Target, a Bacteroidota peptidyl-prolyl cis-trans isomerase: MKYIFPALVLLLQACSSTKKTATPTVFTPPVIIADTIKIDTPEFADLRDSASYAMGIFLINFYRQQGVTDINPQMVAKAIEDAQGQTGMKLTDAEANMAIMACINEAQMAKSKGNIEACDKFMAENKGKPGVTTTASGLQYEILRAGTGPIPKATDSVVCHYKGTYLNGEIFDESYERNEPVTFSVSGVVRGWTEVLQLMPTGSKWKVYVPYQLGYGTSDYYAIPGGSLLIFELELLEVKTKS

Starting minibinder, 75 residues: MLLIDDFDAEAARERLQETYQRAREVSLSPLVVELAASLAEGQIDKAEAEPDPHERLEILSGLVRMESVLEDEAR

Predicted structure:
């Protein structure tokens, strides 16, 4: 049994019958203090017009909250006309969902532009710094302490201490404050960690520069802003090989 | 935060239903609640169909965003 209804169905249910003569003044303007000043309300022909306009207000407010600032009103009207005229819809519900989410994701990427540019600039400059290695994926690292133990494989788990900071030095996560290392599956972490762990001898401590492409991407993910460069001090304590 | 291979679609649907019901009871923006819930459900379906946890991560960011809309409406 579905617990979620399409938003379009609810919008249609909000339209009331035309048989009830509602007052034309659904939107009453604020009363002006001075008798000589009158502010006319917007003229709506009937309740259906005012309700339709109100539905448009909620629609644009939702999109603005998602960072989408430009909607094609003629295409919104076209979908309503097609539905009411029974001429067939141009998109399935699944296609509509994907199109809306793609639009929101583009707006989130635009919001993340500053972070993306800062990451790209830092990585380009850091690449030339002595002691920094750049891999084929664009991951960068430098060795703080060399280790001599086994190197993890993708099927292993690892025990690590780590400290993660943003480019500005703000800590977003760490294990050291809790004084308790954390166990991770090598294949079950962000791409940058999966790669670097398979380069690190056990006992190593590396500084690892994870660009957003190898981290959480261009959209916000919980507290991590989209487009963030994530800088880790990563200490590999133990490799757990399990069959 | 670093673990990305633990997505459970059934748990995600249960959490979505709970948040949706709370938001529906108190929100002054019922059309926003319905739209955000519908978009979130679509993201769960898409994430369930994506076996690669790294590819799934971008889908999950959209789900988290729509869940945040519902949580804001539930307050």
């Amino acid at each position: 049994m579905k617990y979620i209804f399409p938003a379009l169905v609810l919008l249609l249910q909000a339209c009331s019958s035309t048989k009830k003569t509602a007052t034309p003044t659904v939107f009453t303007p604020p009363v002006i203090i001075a008798d000589t000043i009158k502010i006319d309300t917007p003229e709506f022909a009937d309740l259906r017009d005012s309700a339709s306009y109100a539905m448009g207000i909620f629609l644009i407010n939702f999109y603005r909250q998602q960072g989408v600032t430009d909607i094609n009103p003629q295409m919104v009207a076209k979908a309503i006309e097609d539905a009411q005229g029974q001429t067939g819809m141009k998109l399935t519900d699944a296609e509509a969902n994907m199109a809306i989410m793609a639009c929101i994701n583009e707006a989130q990427m635009a919001k993340s532009k500053g972070n993306i540019e800062a990451c790209d600039k830092f990585m380009a400059e850091n690449k030339g710094k002595p002691g920094v290695t750049t891999t084929a994926s664009g991951l960068q690292y430098e060795i703080l302490r060399a280790g001599t133990g086994p190197i993890p494989k993708a099927t292993d788990s690892v025990v690590c201490h780590y400290k993660g900071t943003y480019l500005n030095g703000e800590i977003f996560d760490e294990s050291y404050e809790r004084n308790e290392p954390v166990t991770f599956s090598v294949s079950g972490v962000v791409r940058g960690w999966t790669e670097v762990l398979q380069l690190m001898p056990t006992g190593s401590k590396w500084k690892v520069y994870v660009p957003y492409q190898l981290g959480y991407g261009t959209s916000d993910y919980y507290a991590i802003p989209g487009g963030s460069l994530l800088i880790f001090e990563l200490e590999l304590l133990e490799v757990k090989t399990k069959s | 935060m670093l673990l990305i291979d633990d997505f459970d679609a059934e748990a995600a649907r249960e959490r979505l239903q709970e948040t949706y019901q709370r938001a529906r009871e108190v929100s002054l923006s019922p059309l926003v609640v319905e739209l955000a819930a519908s978009l979130a459900e679509g993201q769960i379906d898409k994430a369930e169909a994506e076996p690669d946890p790294h590819e799934r991560l971008e889908i999950l960011s959209g789900l988290v965003r729509m869940e945040s809309v519902l949580e804001d409406e539930a307050r």

The site spanned two regions. The binder's N-terminal loop lay against target Tyr162, Phe184, Trp193 and the Gly188–Val190 loop, while its second helix met target Phe58, Phe62 and Met101. Its third helix reached both regions. All structures and outcomes here were computed, not measured.

The first candidate, p.Leu3Arg, p.Lys46Arg and p.Arg65Ile, was predicted to improve binding and became the working design. In the binder's loop, Arg3 kept target Phe184 and added a hydrogen bond to the Thr183 backbone, while second-helix Arg46 reached target Met98. Third-helix Ile65 gave up a salt bridge to target Asp220 but removed a positive charge near target Lys111, possibly easing repulsion.

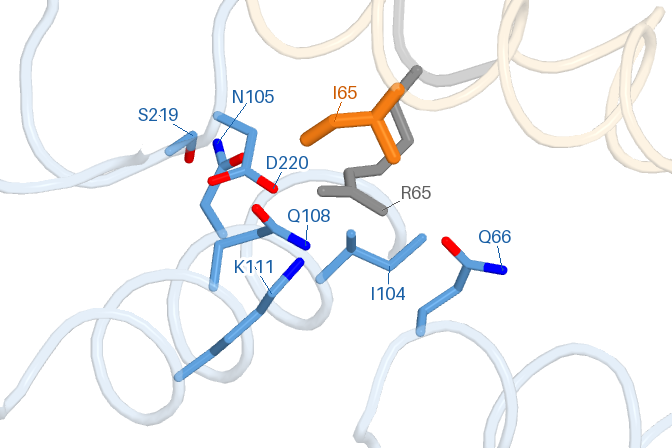
Replacement p.Arg65Ile (old side chain gray, new orange) near target Gln108, Lys111 and Asp220 (blue). In every panel, a dashed line is a polar contact in that particular model; the text follows the consensus of the predictions, so the two can differ.

With p.Ile4Ser, p.Asp5Gln and p.His54Glu, predicted binding was far weaker. The binder could not be placed reliably. Its Ile4 had rested on target Gly188–Val190, and its His54 had hydrogen-bonded to the target Val189 backbone, so the hold on that loop may have failed.

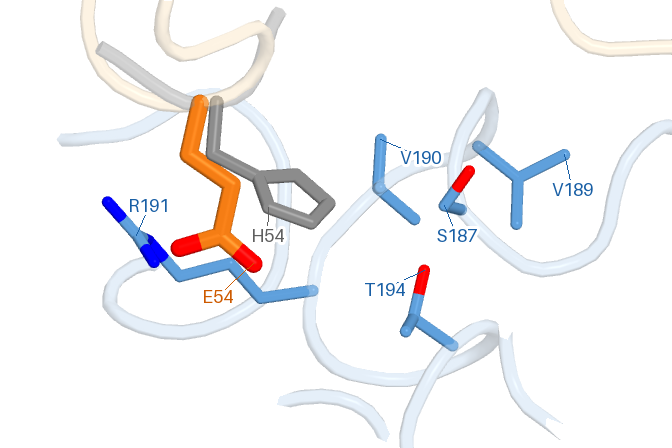
Replacement p.His54Glu, laid onto the earlier pose, near target Val189, Arg191 and Thr194.

Combining p.Ser29Glu, p.Val32Ile and p.Leu35Ile sent computed binding up, and all three joined the working design. Binder Glu29 and Ile35 kept their predecessors' contacts with target Phe58 and Phe62, respectively. Second-helix Ile32, one carbon larger than valine, reached target Asn61 as well as Phe62, suggesting a closer fit.

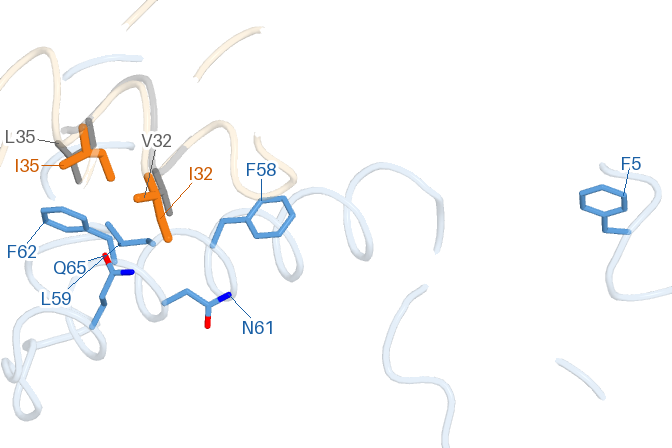
Replacements p.Val32Ile and p.Leu35Ile beside target Phe58, Asn61 and Phe62.

The candidate with p.Ile4Leu, p.Val64Pro and p.Glu73Gln was far inferior by the score. Binder Leu4 preserved isoleucine's contacts, but Pro64 lost target Tyr221 and Tyr222. Proline lacks the amide hydrogen that a helix needs and may have distorted the third helix.

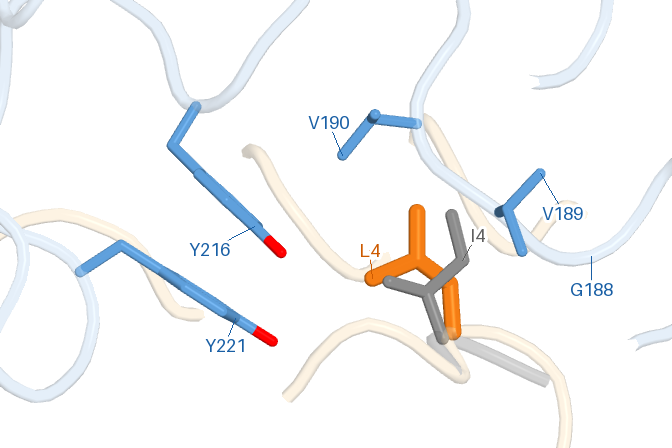
Replacement p.Ile4Leu against target Gly188, Val189 and Val190.

Together, p.Glu29Pro, p.Ile32Val and p.Glu41Leu were predicted to impair binding severely. Binder Pro29 still met target Phe58, Val32 lost target Asn61, and Leu41 found no lasting partner. These small contact changes did not explain so large a drop.

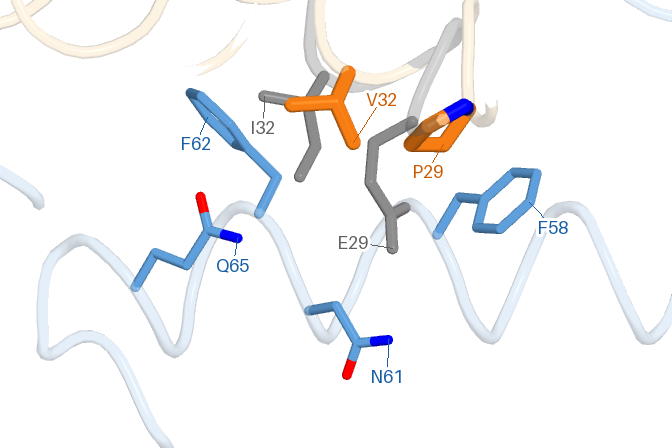
Replacements p.Ile32Val and p.Glu29Pro near target Phe58, Asn61 and Phe62.

Restoring starting residues through p.Arg3Leu, p.Ile32Val and p.Ile65Arg made predicted binding weaker. The hydrogen bond to target Thr183 and the contact with target Asn61 disappeared. Binder Arg65 hydrogen-bonded to target Gln66 and Gln108 but again brought a like charge near Lys111.

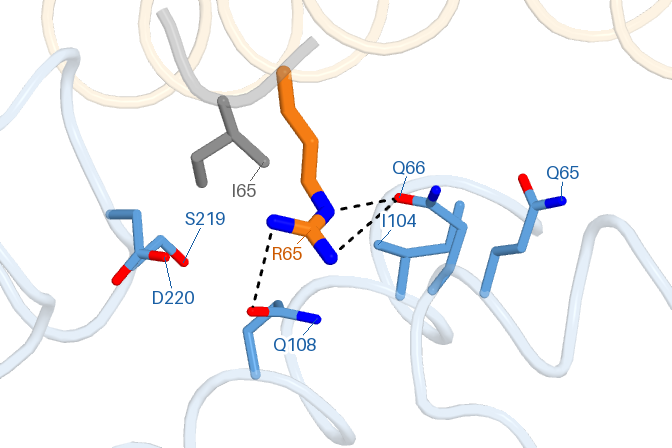
Replacement p.Ile65Arg near target Gln66, Gln108 and Asp220.

After p.Gly42Asn, p.Pro53His and p.Ile65Tyr, computed binding went down sharply. Binder Asn42 settled against target Asn97, and Tyr65 hydrogen-bonded to target Gln66 and Gln108. However, contacts with target Phe58, Asn61 and Phe62 were lost elsewhere, perhaps because the added bulk unseated the helices.

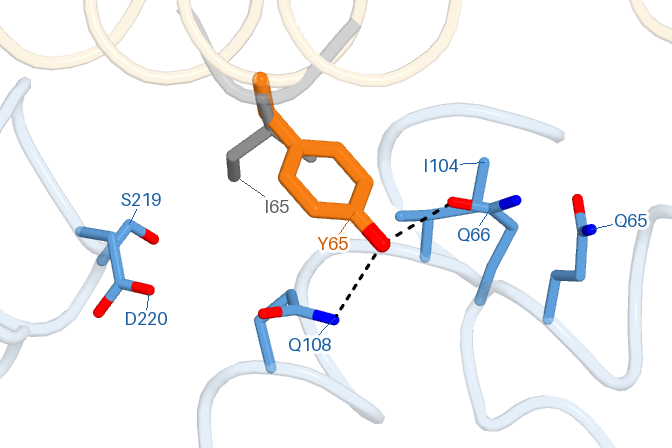
Replacement p.Ile65Tyr among target Gln66, Ile104 and Gln108.

For p.Leu2Phe, p.Glu29Gln and p.Leu39Met, predicted binding was much weaker. Binder Phe2 stayed in the aromatic pocket and added backbone hydrogen bonds to target Val190 and Tyr216. Second-helix Met39 lost target Phe62 and a backbone hydrogen bond to Asn97. Branched leucine may have fitted better there, although no replacement was tested alone.

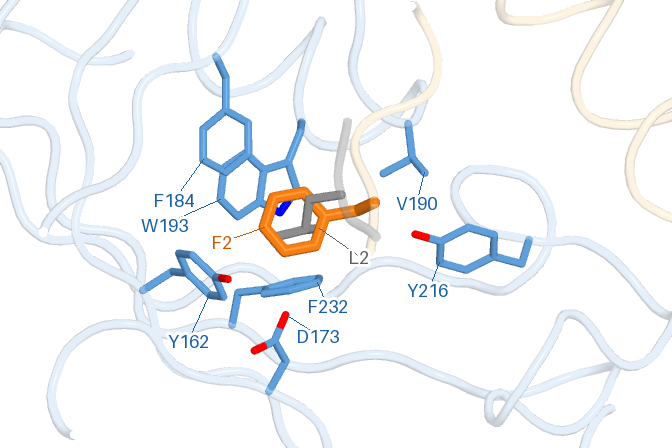
Replacement p.Leu2Phe among target Tyr162, Phe184, Trp193 and Phe232.

The set p.Leu2Glu, p.Arg3Ala and p.Ile32Arg was greatly inferior by the score. The pose shifted, and binder Glu2 lost the aromatic pocket, probably because burying a charge there was costly. Binder Ala3 lacked the hydrogen bond to target Thr183, while Arg32 gained one to target Gln65.

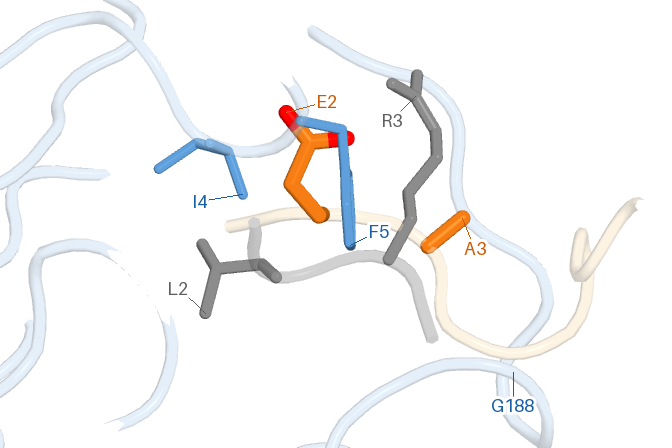
Replacements p.Leu2Glu and p.Arg3Ala, with the old binder laid onto the new pose, near target Ile4, Phe5 and Gly188.

Introducing p.Ile32Leu, p.Gly42Tyr and p.Ser61His was predicted to impair binding. Third-helix His61 hydrogen-bonded to the target backbone at Tyr216, Ser219 and Asp220, and binder Tyr42 lay against target Tyr3, Asn97 and Met98. Lost contacts with target Phe58, Asn61 and Met101 may have outweighed these gains.

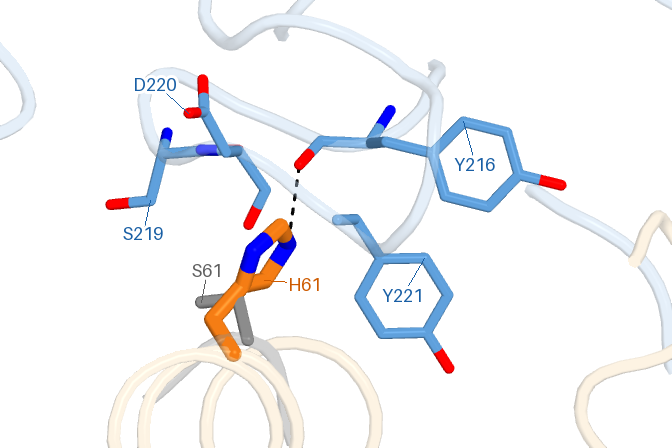
Replacement p.Ser61His beside target Tyr216, Ser219, Asp220 and Tyr221.

With p.Ile4Gly, p.Ile32Val and p.Ile35Gln, computed binding went down steeply. Binder Gly4, flexible and without a side chain, no longer held target Gly188–Val190. Binder Gln35 hydrogen-bonded to target Tyr63 but put a polar amide beside Phe62, and the shorter residue 32 again missed target Asn61.

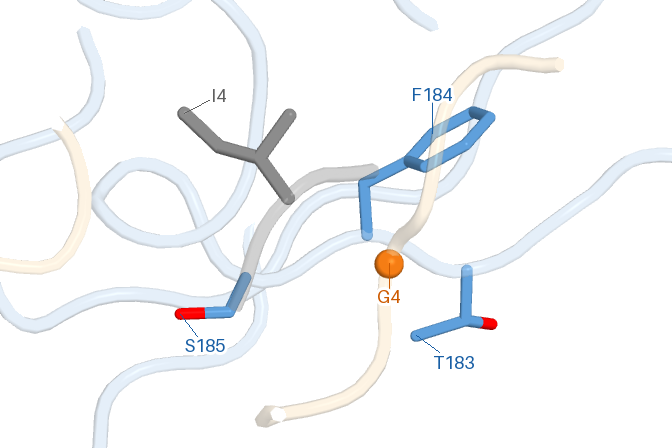
Replacement p.Ile4Gly, with the old binder laid onto the new pose, near target Thr183, Phe184 and Ser185.

The candidate carrying p.Asp5His, p.Glu29Lys and p.Glu73His had far weaker predicted binding. Binder His5 gained a backbone hydrogen bond with target Gly188, but its neighbour Ile4 lost target Val190. Binder Lys29 left target Phe58, and Ile32 left target Asn61. Each replacement removed a negative charge, which might also have mattered.

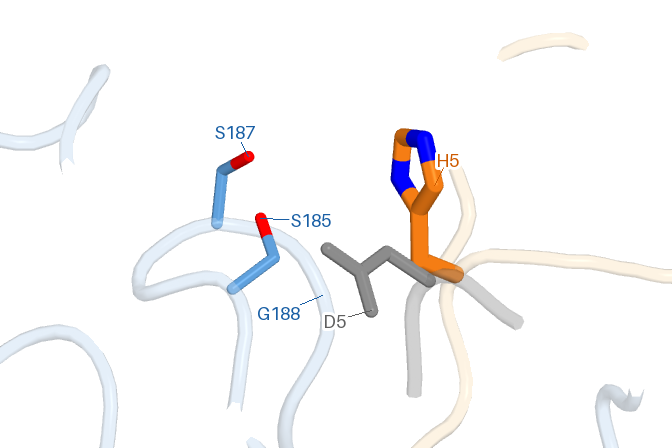
Replacement p.Asp5His near target Ser185, Ser187 and Gly188.

In the third helix, p.Ser61Met, p.Ile65Phe and p.Val69Ile were predicted to impair binding greatly. Each larger side chain found partners, with binder Met61 on target Tyr216 and Tyr221, and binder Phe65 on target Ile104 and Gln108. Yet the pose moved, shedding contacts with target Phe58, Asn61 and Val190, which suggested crowding.

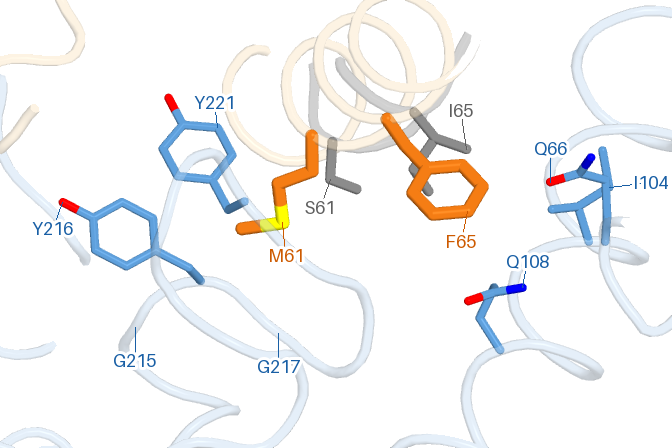
Replacements p.Ile65Phe and p.Ser61Met near target Ile104, Gln108, Tyr216 and Tyr221.

The combination of p.Ile4Gly, p.Glu29Tyr and p.Leu31Asn was far inferior by the score. No dependable pose emerged. Binder Leu31 had covered target Met55 and Phe58, so replacing it along with binder Ile4 plausibly removed hydrophobic anchors from both regions.

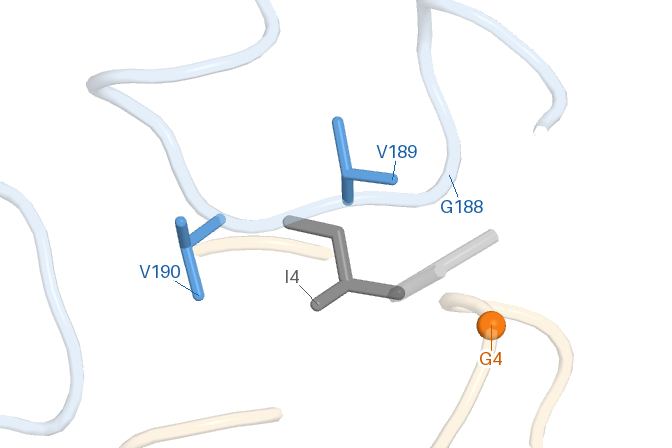
Replacement p.Ile4Gly beside target Gly188, Val189 and Val190.

Following p.Glu29Ser, p.Gln43Ser and p.Glu73Thr, computed binding went down. The short serines apparently lacked reach, as binder Ser29 lost target Phe58 and second-helix Ser43 lost target Met101. New hydrogen bonds from binder Ser38 and Arg46 to target Asn97 did not seem to compensate.

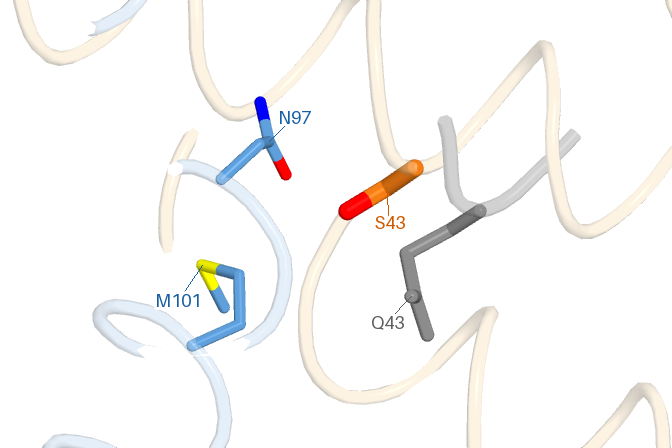
Replacement p.Gln43Ser near target Asn97 and Met101.

The best design overall was the third candidate, carrying p.Leu3Arg, p.Ser29Glu, p.Val32Ile, p.Leu35Ile, p.Lys46Arg and p.Arg65Ile. Its predicted binding was stronger than the starting design's, and its interface was modelled with confidence.

Final sequence: MLRIDDFDAEAARERLQETYQRAREVSLEPLIVEIAASLAEGQIDRAEAEPDPHERLEILSGLVIMESVLEDEAR

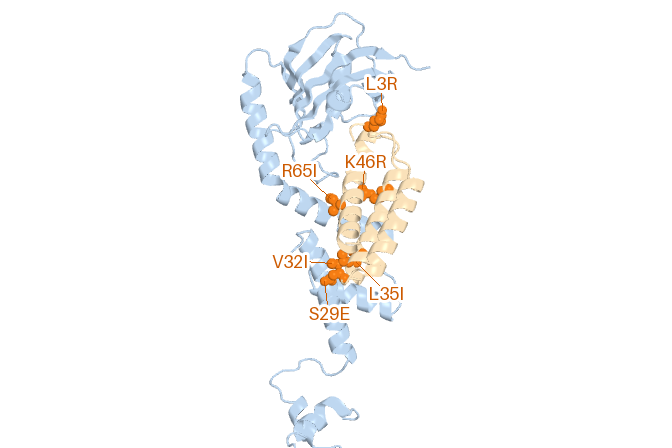
The final complex, target pale blue and binder pale orange, with side chains changed from the start as orange spheres.

The predictions favored a binder that held both regions at once, although grouped replacements left each position's role an inference. In the binder's loop, they favored hydrophobic Leu2 in the aromatic pocket, Arg3 donating a hydrogen bond to target Thr183, and Ile4 against target Gly188–Val190. The second helix did best with aliphatic Leu31, Ile32, Ile35 and Leu39 over target Phe58 and Phe62, flanked by longer polar residues at binder positions 29, 43 and 46. The third helix kept His54 and acidic Glu55 by target Arg191, nonpolar Leu57 and Val64 on the target's tyrosines, and uncharged Ile65 by target Gln108.

The predictions disfavored candidates with a charge at binder position 2, glycine or serine at 4, polar residues at 31 or 35, proline at 64, or aromatic bulk at 65. Extra local contacts repeatedly brought no predicted benefit when those with target Phe58, Asn61 or Val190 were lost.